# Mutating a minibinder against a CheX-like protein

The target was the chemotaxis phosphatase CheX-like domain-containing protein of Sulfoacidibacillus ferrooxidans.

Target sequence: MDNQQIFHLINGAIETVNEVIPVPLTRQQARRVASPLQQHDLGVLVSFLGDIKGQLIYMFSNEYAKQFSKEMFEMELEGDMLDSFVGELGNMLSGNWATRISATVRVEIAPPVVLKGSTQLSTTASAFLVPFLGPYGEFQMYVLVDS

Starting binder sequence: MRRGSPFSEEGESYRYKRAYELIKALAKAIKDPEEREKRVRRKKERWAKLYKKAGLSPEALEEFKRAIEELLEELR

A model of the two together, with the target as the first chain:
């Protein structure tokens, strides 16, 4: 995959975050990152397969998750309900992304995996990070592309 | 064959089922029927808009909206 294709995928994902996420975020410069990836607090991983294959991973603080649930449901979600909401947020982000890129790249989206706690994610994929700054620290978007 | 949808058939059902269950929980938490209908319908429209942008099929979108209205009728 050449740099133009990567840039297309990343820009599509940036636009999706701006459209779906209900708090103001300021995009920072995208960069290539090495494995392992650092998981903190909460995240959601969505696998994709088709013309390309890999994962989208969104990582953010518990404070972001609670605020997102307040904006979208007018309720403070906790426990299993918050986890279910984070999974659904992953569906919205990844589905929008996949639809947005579909004119040139077709993919199918697998059910989301919610990530909780502090851990490291090991991958052989090419990993790109787009950080966003906002009111509750850094919101991170990873685009992982398998060869 | 599902044109334009990035989601598997199971993925579409899984997706709006989760949102339905969350909205159902909201509906049960609101005691005032007038307030319940207002807030639940606002969430229905917001989530329907998001699902449309995520490529959920028109049939699935209508099914989701219908399920929410049936929920409100059941809680009256």
């Amino acid at each position: 995959m050449d740099n133009q294709q990567i840039f297309h995928l990343i820009n599509g994902a940036i636009e999706t975050v701006n459209e779906v996420i209900p708090v103001p975020l300021t995009r920072q410069q995208a960069r290539r990152v090495a494995s392992p990836l650092q998981q903190h607090d909460l995240g959601v991983l969505v696998s994709f397969l088709g013309d390309i294959k890999g994962q989208l991973i969104y990582m953010f603080s518990n404070e972001y998750a609670k605020q997102f649930s307040k904006e979208m449901f007018e309720m403070e979600l906790e426990g299993d309900m918050l986890d279910s909401f984070v999974g659904e947020l992953g569906n919205m982000l990844s589905g929008n992304w996949a639809t947005r890129i579909s004119a040139t790249v077709r993919v199918e989206i697998a059910p989301p995996v919610v990530l909780k706690g502090s851990t490291q994610l090991s991958t052989t994929a090419s990993a790109f990070l787009v950080p966003f700054l906002g009111p509750y620290g850094e919101f991170q978007m990873y685009v992982l592309v398998d060869s | 064959m599902r044109r334009g949808s990035p989601f598997s058939e199971e993925g579409e059902s899984y997706r709006y089922k989760r949102a339905y269950e969350l909205i159902k929980a909201l509906a049960k938490a609101i005691k005032d029927p007038e307030e319940r209908e207002k807030r639940v319908r606002r969430k229905k429209e917001r989530w329907a808009k998001l699902y449309k942008k995520a490529g959920l099929s028109p049939e699935a979108l209508e099914e989701f909206k219908r399920a929410i209205e049936e929920l409100l009728e059941e809680l009256r």

All structures and binding effects below, however plausible, were computed rather than measured.

## Round 1: p.Leu26Ile

Leu26, in the binder's first helix, lay against target Met75. The p.Leu26Ile variant's predicted grip was about as tight as before, so the starting design remained the reference, the best design so far. Isoleucine kept Met75 and also reached target Phe73, but an extra contact need not bring a gain.

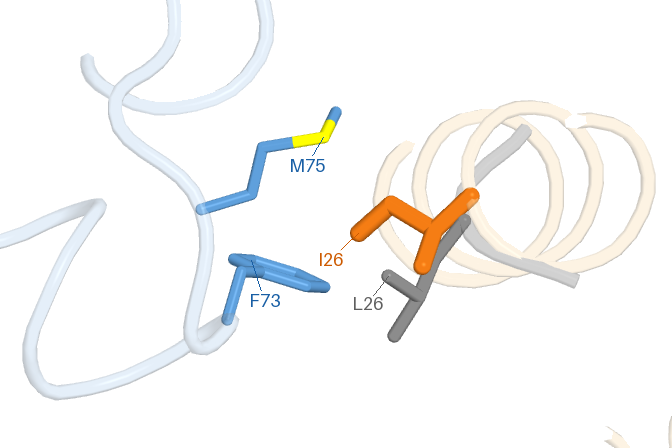
Binder p.Leu26Ile beside target Phe73 and Met75, with the old side chain gray, the new one orange and target residues blue. These views use one predicted model apiece and draw its polar contacts as dashes; only those that persist from model to model count as bonds in the text.

## Round 2: p.Phe7Leu/p.Arg39Glu/p.Lys53Glu

Binder loop residue Phe7 touched target Gly95 and Ile109, while Arg39 and Lys53, in the second helix, formed salt bridges with target Glu74 and Glu19. The mutations probably left the binder holding less tightly, by prediction, and were dropped. No reliable pose emerged. Placing glutamates opposite glutamates may have caused repulsion, though the smaller residue 7 could also have contributed.

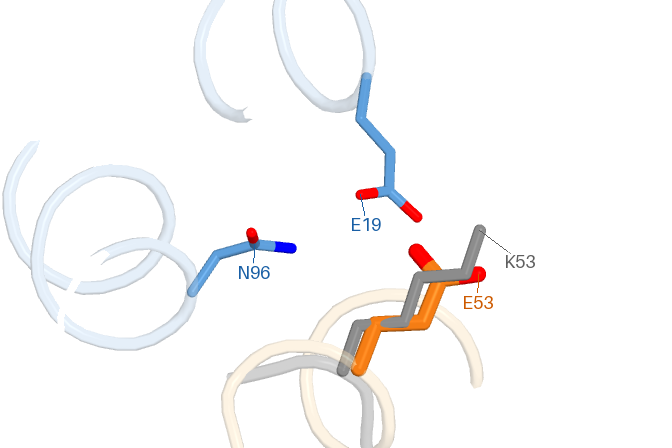
Binder p.Lys53Glu, laid onto the earlier design's pose, near target Glu19 and Asn96.

## Round 3: p.Tyr14Leu/p.Lys53Glu/p.Ala54Arg

The binder's Tyr14 rested on target Pro111 and Pro112, Lys53 paired with Glu19, and Ala54 sat against Gly95. Compared with the reference, this set was predicted to reduce affinity and was discarded. Again the binder could not be placed with confidence. Charge repulsion at 53, crowding at 54 and the lost ring at 14 were all possible causes.

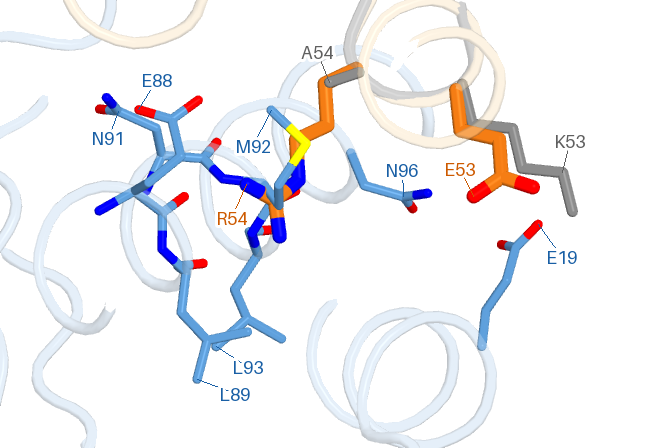
Binder p.Ala54Arg/p.Lys53Glu, laid onto the earlier design's pose, near target Glu19, Asn91, Met92 and Asn96.

## Round 4: p.Arg18Lys/p.Ala19Thr/p.Lys43Leu

In the binder, Arg18 touched target Glu88 and Ala19 had no steady partner. Lys43 lay along target Met72, Phe73 and Glu74, forming a salt bridge with the last. The modelled complex was likely far tighter than with the reference, and this variant took its place.

Lys18 kept Glu88, Thr19 reached Phe73, and Leu43 packed against Phe73 and Glu74. Binder Arg46 now paired with Glu74, and both it and Trp47 hydrogen-bonded to the target's Met72 backbone. Leucine may have suited the aromatic surface while Arg46 took over the charge pairing, but no single mutation could be credited.

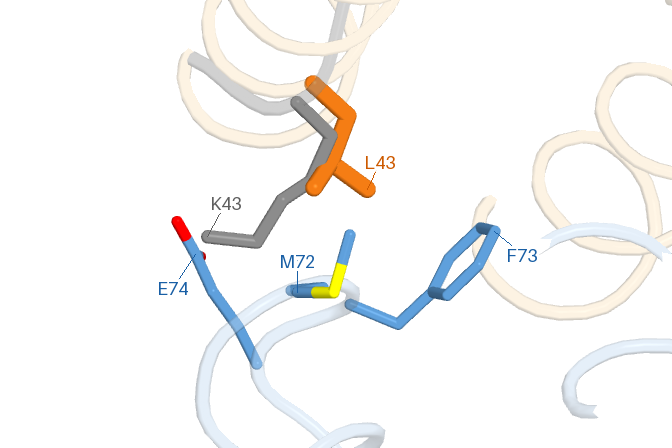
Binder p.Lys43Leu beside target Met72, Phe73 and Glu74.

## Round 5: p.Lys28Glu/p.Tyr51Leu/p.Lys53Val

Binder Lys28 had no lasting target contact, Tyr51 hydrogen-bonded to target Glu88 and touched Met92, and Lys53 paired with Glu19. The computed effect on binding was unfavorable, so the reference stood. Glu28 remained unengaged, Leu51 kept only Met92, and Val53 met target Asn96. Losing the tyrosine's hydrogen bond was one plausible cost, although the salt bridge disappeared too.

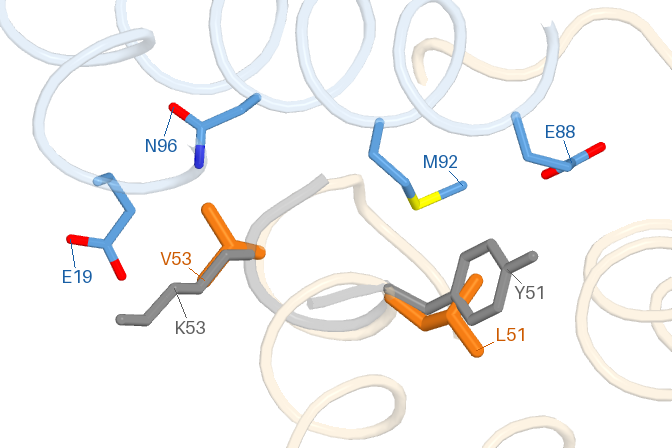
Binder p.Lys53Val/p.Tyr51Leu with target Glu19, Glu88, Met92 and Asn96.

## Round 6: p.Arg15Ala

Arg15, in the binder's first helix, hydrogen-bonded to target Asn91 and the backbone of Ile109 and Ala110, and touched Pro111. The variant's predicted grip was tighter than before, making it the new reference.

Ala15 only grazed target Glu88 and Asn91, but binder Phe7 gained Asn91, Ser8 gained Glu108 and Leu22 gained Ser84. Removing the long side chain perhaps let its neighbors settle closer. Hydrogen bonds do not always repay the cost of immobilizing an arginine and stripping away its water.

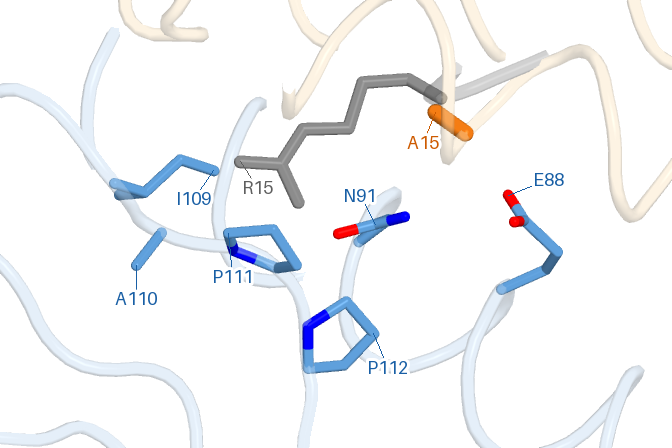
Binder p.Arg15Ala near target Glu88, Asn91, Ile109, Ala110 and Pro111.

## Round 7: p.Tyr14Leu/p.Ala25Met/p.Ala54Glu

Binder Tyr14 lay on target Pro111 and Pro112, and Ala25 on Met81. Ala54 touched target Met92 and Gly95, its backbone hydrogen-bonding to Thr99. In the model, these mutations probably left the binder attached far less tightly, and they were dropped. No dependable pose was found. Either alanine site may have lacked room, but Leu14 could not be excluded as a cause.

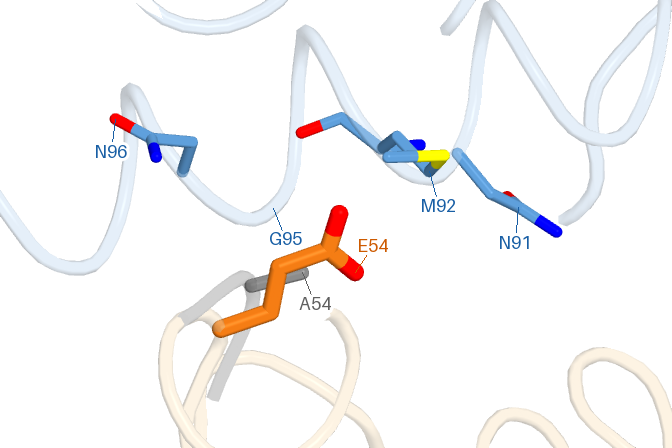
Binder p.Ala54Glu near target Asn91, Met92, Gly95 and Asn96.

## Round 8: p.Phe7Pro/p.Trp47Val

Binder Phe7 covered target Asn91, Gly95 and Ile109. Trp47, in the second helix, contacted target Met72, Phe73, Phe85, Glu88 and Met92 and hydrogen-bonded to the Met72 backbone. Relative to the reference, the pair was predicted to reduce affinity greatly and was discarded.

Neither replacement held a steady contact, the binder shifted, and its Pro6 lost the backbone hydrogen bond to target Ile109. The rings probably served as anchors, although removing both concealed their separate contributions.

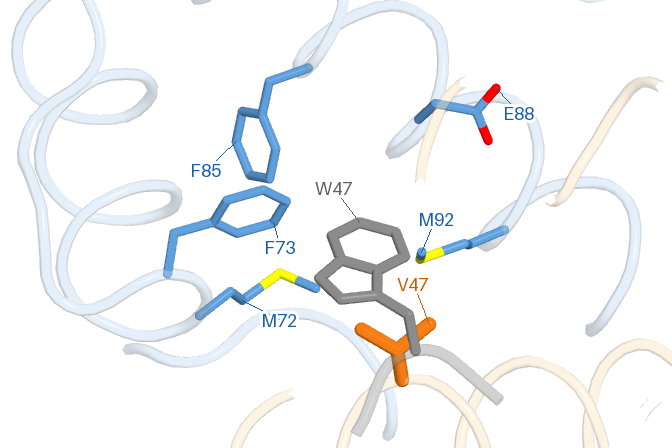
Binder p.Trp47Val with target Met72, Phe73, Phe85, Glu88 and Met92.

## Round 9: p.Leu50Tyr

Leu50, in the binder's second helix, only brushed target Met72 and Met92. The modelled complex was likely no different in strength, and the reference was retained. Tyr50 packed against both methionines, suggesting room for a ring but little reward for one.

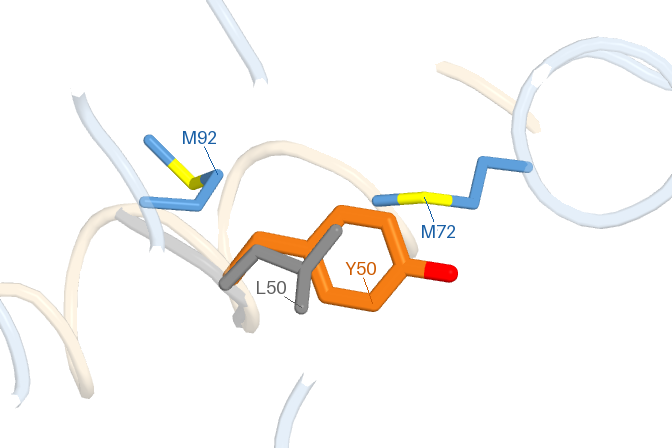
Binder p.Leu50Tyr beside target Met72 and Met92.

## Round 10: p.Pro6Ile/p.Ala15His/p.Leu22Ile

Binder Pro6 touched target Gly95 and Ala98 and shared a backbone hydrogen bond with Ile109. Ala15 grazed target Glu88 and Asn91, while Leu22 met Phe73, Met81, Ser84 and Phe85. The computed effect on binding was neutral, so nothing was carried forward.

Ile6 preserved the backbone bond, His15 hydrogen-bonded to Glu88, and Ile22 touched target Phe73, Leu77 and Phe85. Each change may have been tolerated, or gains and losses may have cancelled.

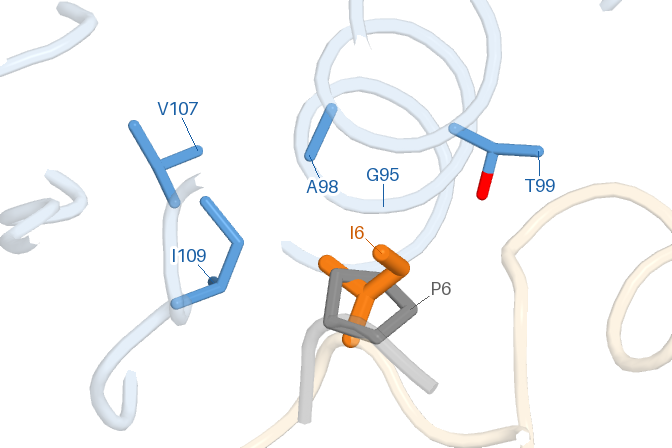
Binder p.Pro6Ile near target Gly95, Ala98 and Ile109.

## Round 11: p.Ala15Arg/p.Thr19Ala/p.Ala25Val

Binder Ala15 lightly touched target Glu88 and Asn91, Thr19 skimmed Phe73 and Glu88, and Ala25 rested on Met81. The variant's predicted grip was looser than before, and the reference stood.

Ala19 and Val25 kept similar contacts. Arg15 recovered its hydrogen bonds, while binder Phe7 lost target Asn91 and Ser8 lost its packing against Glu108. This mirrored round 6 and pointed toward the arginine, without clearing the other mutations.

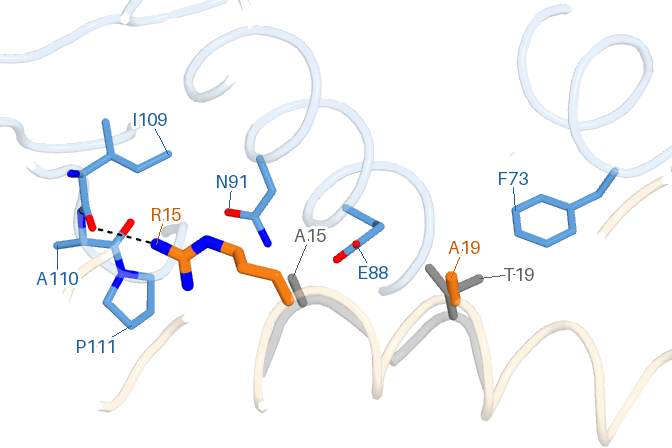
Binder p.Ala15Arg/p.Thr19Ala near target Phe73, Glu88, Asn91, Ile109 and Ala110.

## Round 12: p.Leu43Trp/p.Lys53Tyr/p.Ala54Leu

Along the binder's second helix, Leu43 touched target Phe73, Lys53 paired with Glu19, and Ala54 met Met92, Gly95 and Thr99. By prediction, the mutations probably left the binder holding far less tightly, and they were dropped.

Trp43 reached target Phe73 and Met75, Tyr53 touched Glu19 without a salt bridge, and Leu54 met Met92 and Asn96 but lost Gly95 and Thr99. Binder Arg39 also lost its salt bridge to Glu74. The added bulk may have disturbed the helix's seating.

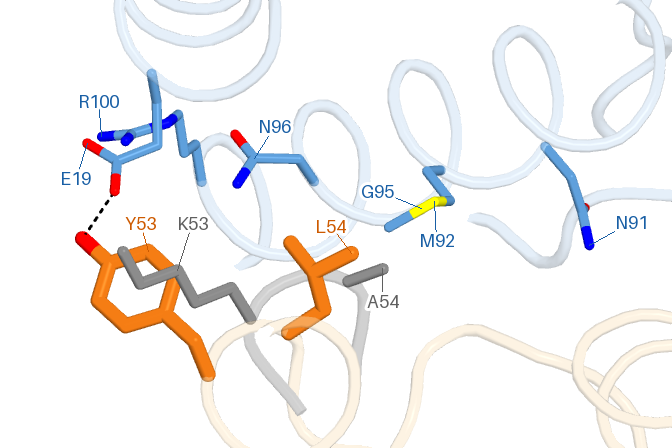
Binder p.Ala54Leu/p.Lys53Tyr near target Glu19, Met92, Gly95 and Asn96.

## Round 13: p.Leu22Ile/p.Leu26Ile

Binder Leu22 lay against target Phe73, Met81, Ser84 and Phe85, and Leu26, a turn away, against Met75. Compared with the reference, the pair was predicted to enhance affinity, and this variant became the reference.

Ile22 exchanged Met81 for target Leu77, while Ile26 and binder Thr19 both gained Phe73. Isoleucine branches nearer the backbone than leucine, which may have fitted this hydrophobic patch better. Each mutation had appeared in a neutral variant earlier, so the benefit may have required both, or the intervening changes.

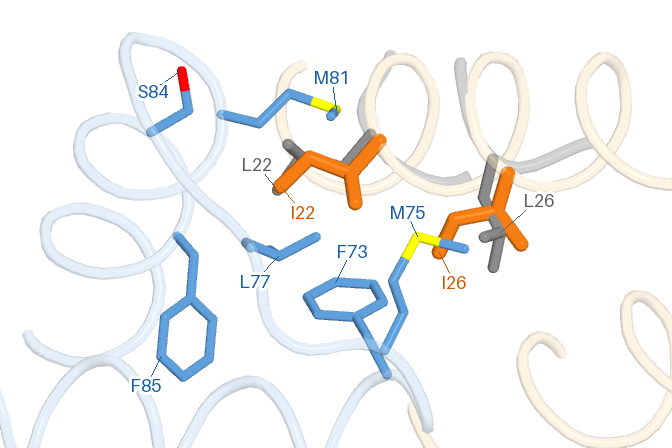
Binder p.Leu22Ile/p.Leu26Ile with target Phe73, Met75, Leu77, Met81, Ser84 and Phe85.

## Round 14: p.Tyr14Phe

Binder Tyr14 now made only glancing contact with target Glu88. The modelled complex was likely about as tight as with the reference, which was kept. Phe14 touched target Pro112, while binder Met1 lost Arg106 and Val107. The tyrosine's hydroxyl apparently mattered little.

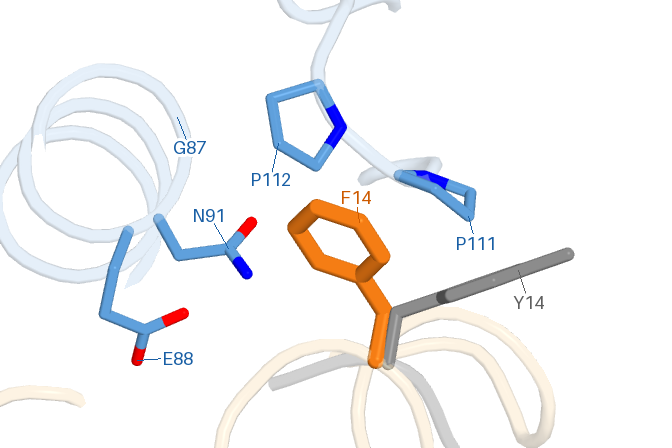
Binder p.Tyr14Phe near target Glu88, Pro111 and Pro112.

## Round 15: p.Ser8His/p.Arg39Tyr

Binder Ser8 packed against target Glu108 and made a backbone hydrogen bond with it. Arg39 held target Glu74 through packing, a salt bridge and a hydrogen bond to its backbone. The computed effect on binding was negligible, leaving the reference unchanged.

His8 bonded backbone to backbone with target Ile109, and Tyr39 lay on Glu74 while hydrogen-bonding to the Phe73 backbone. The salt bridge was perhaps dispensable because other binder arginines stood nearby.

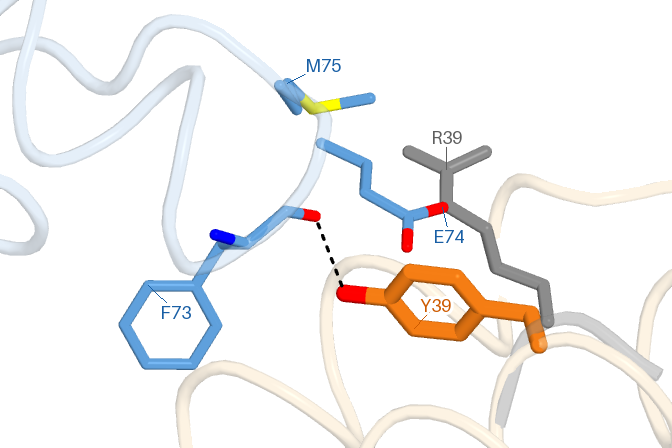
Binder p.Arg39Tyr beside target Phe73, Glu74 and Met75.

## Round 16: p.Leu50Tyr/p.Lys53Val

Binder Leu50 touched target Met92, and Lys53 paired with Glu19. The variant's predicted grip was no tighter or looser than before, and it was not adopted. Tyr50 added target Met72, while Val53 scarcely reached Glu19 and Asn96. Unless the tyrosine compensated, that salt bridge contributed little, making p.Tyr51Leu the likelier cost in round 5.

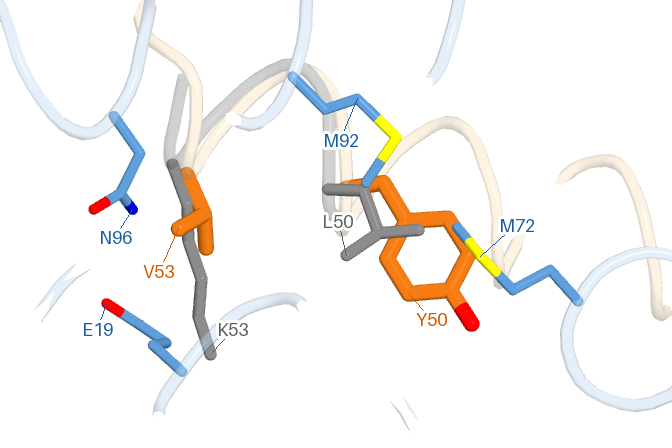
Binder p.Lys53Val/p.Leu50Tyr with target Glu19, Met72, Met92 and Asn96.

## Round 17: p.Glu10Gly/p.Ile22Tyr/p.Arg46Leu

Binder Glu10 had no steady partner, and Ile22 sat among target Phe73, Leu77, Ser84 and Phe85. Arg46 touched target Met72 and Glu74, bonding to the former's backbone and the latter's charge. In the model, the mutations probably left the binder attached far less tightly, and they were discarded.

Gly10 grazed target Pro111, Tyr22 hydrogen-bonded to Ser84 but lost Leu77 and Phe85, and Leu46 kept only its packing on Met72. Lost polar bonds, a poorly fitting ring and a helix loosened by glycine could each have contributed.

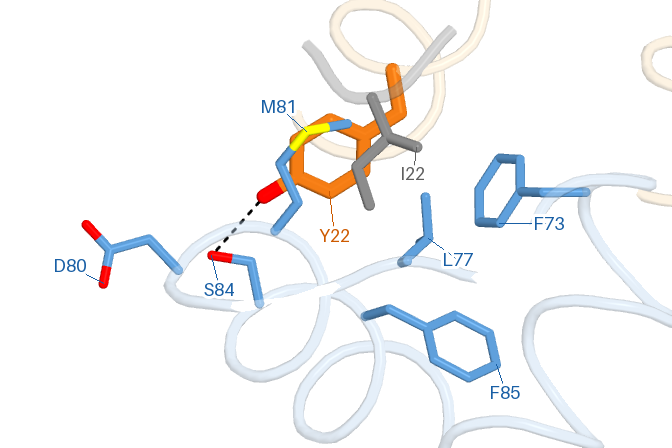
Binder p.Ile22Tyr near target Phe73, Leu77, Met81, Ser84 and Phe85.

## Round 18: p.Leu50Tyr

Binder Leu50 still rested on target Met92. Compared with the reference, tyrosine was predicted to preserve affinity and was not adopted. It again added target Met72, consistent with a permissive position where extra packing brought little.

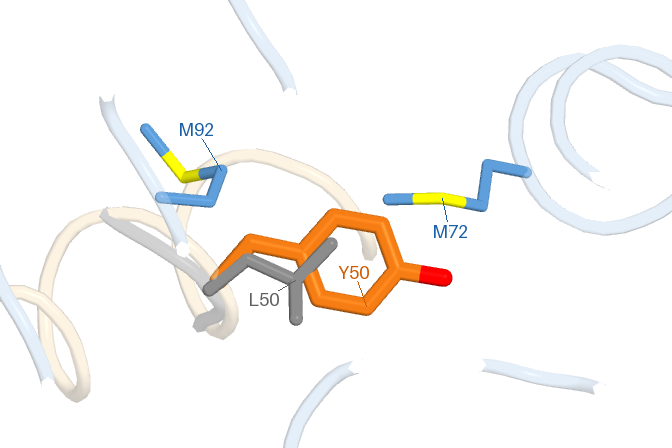
Binder p.Leu50Tyr against target Met72 and Met92.

## The final design and what the target wants

The best design came from round 13 and carried p.Arg15Ala/p.Arg18Lys/p.Ala19Thr/p.Leu22Ile/p.Leu26Ile/p.Lys43Leu. It had a confidently modelled interface and was predicted to bind far better than the starting design.

Final binder sequence: MRRGSPFSEEGESYAYKKTYEIIKAIAKAIKDPEEREKRVRRLKERWAKLYKKAGLSPEALEEFKRAIEELLEELR

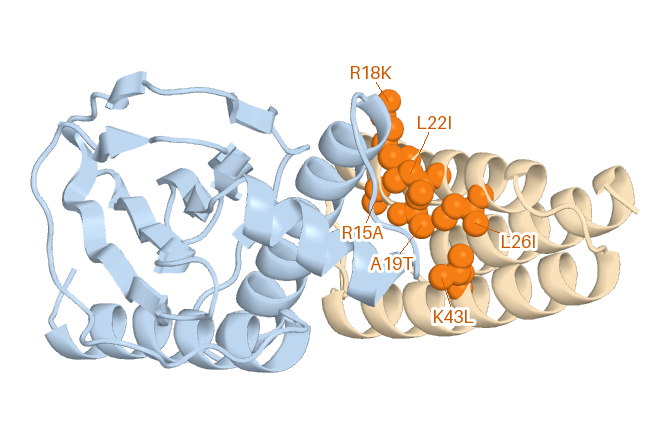
The final complex, with the target pale blue, the binder pale orange and side chains differing from the start as orange spheres.

The predictions favored covering target Phe73 and its hydrophobic neighbors with medium-sized side chains: binder Ile22, Ile23, Ile26 and Leu43, with Thr19 alongside. They also favored keeping binder Trp47 against target Met72, Phe73, Phe85 and Met92, and Phe7 against Gly95 and Ile109, beside the loop's backbone hydrogen bond.

Among polar contacts, the predictions favored binder arginines around target Glu74, particularly Arg46, and Tyr51 facing Glu88. Binder positions 39 and 50 accepted tyrosine, 14 accepted phenylalanine, and the salt bridge from Lys53 seemed optional.

Alanine was favored over arginine at binder position 15, and every variant enlarging Ala54 fared worse. Other things to avoid were glutamates facing target Glu19 or Glu74, bulky rings at binder positions 22 and 43, and losing the rings at 7 and 47. Except at position 15, those cautions came from combined mutations and remain inferences.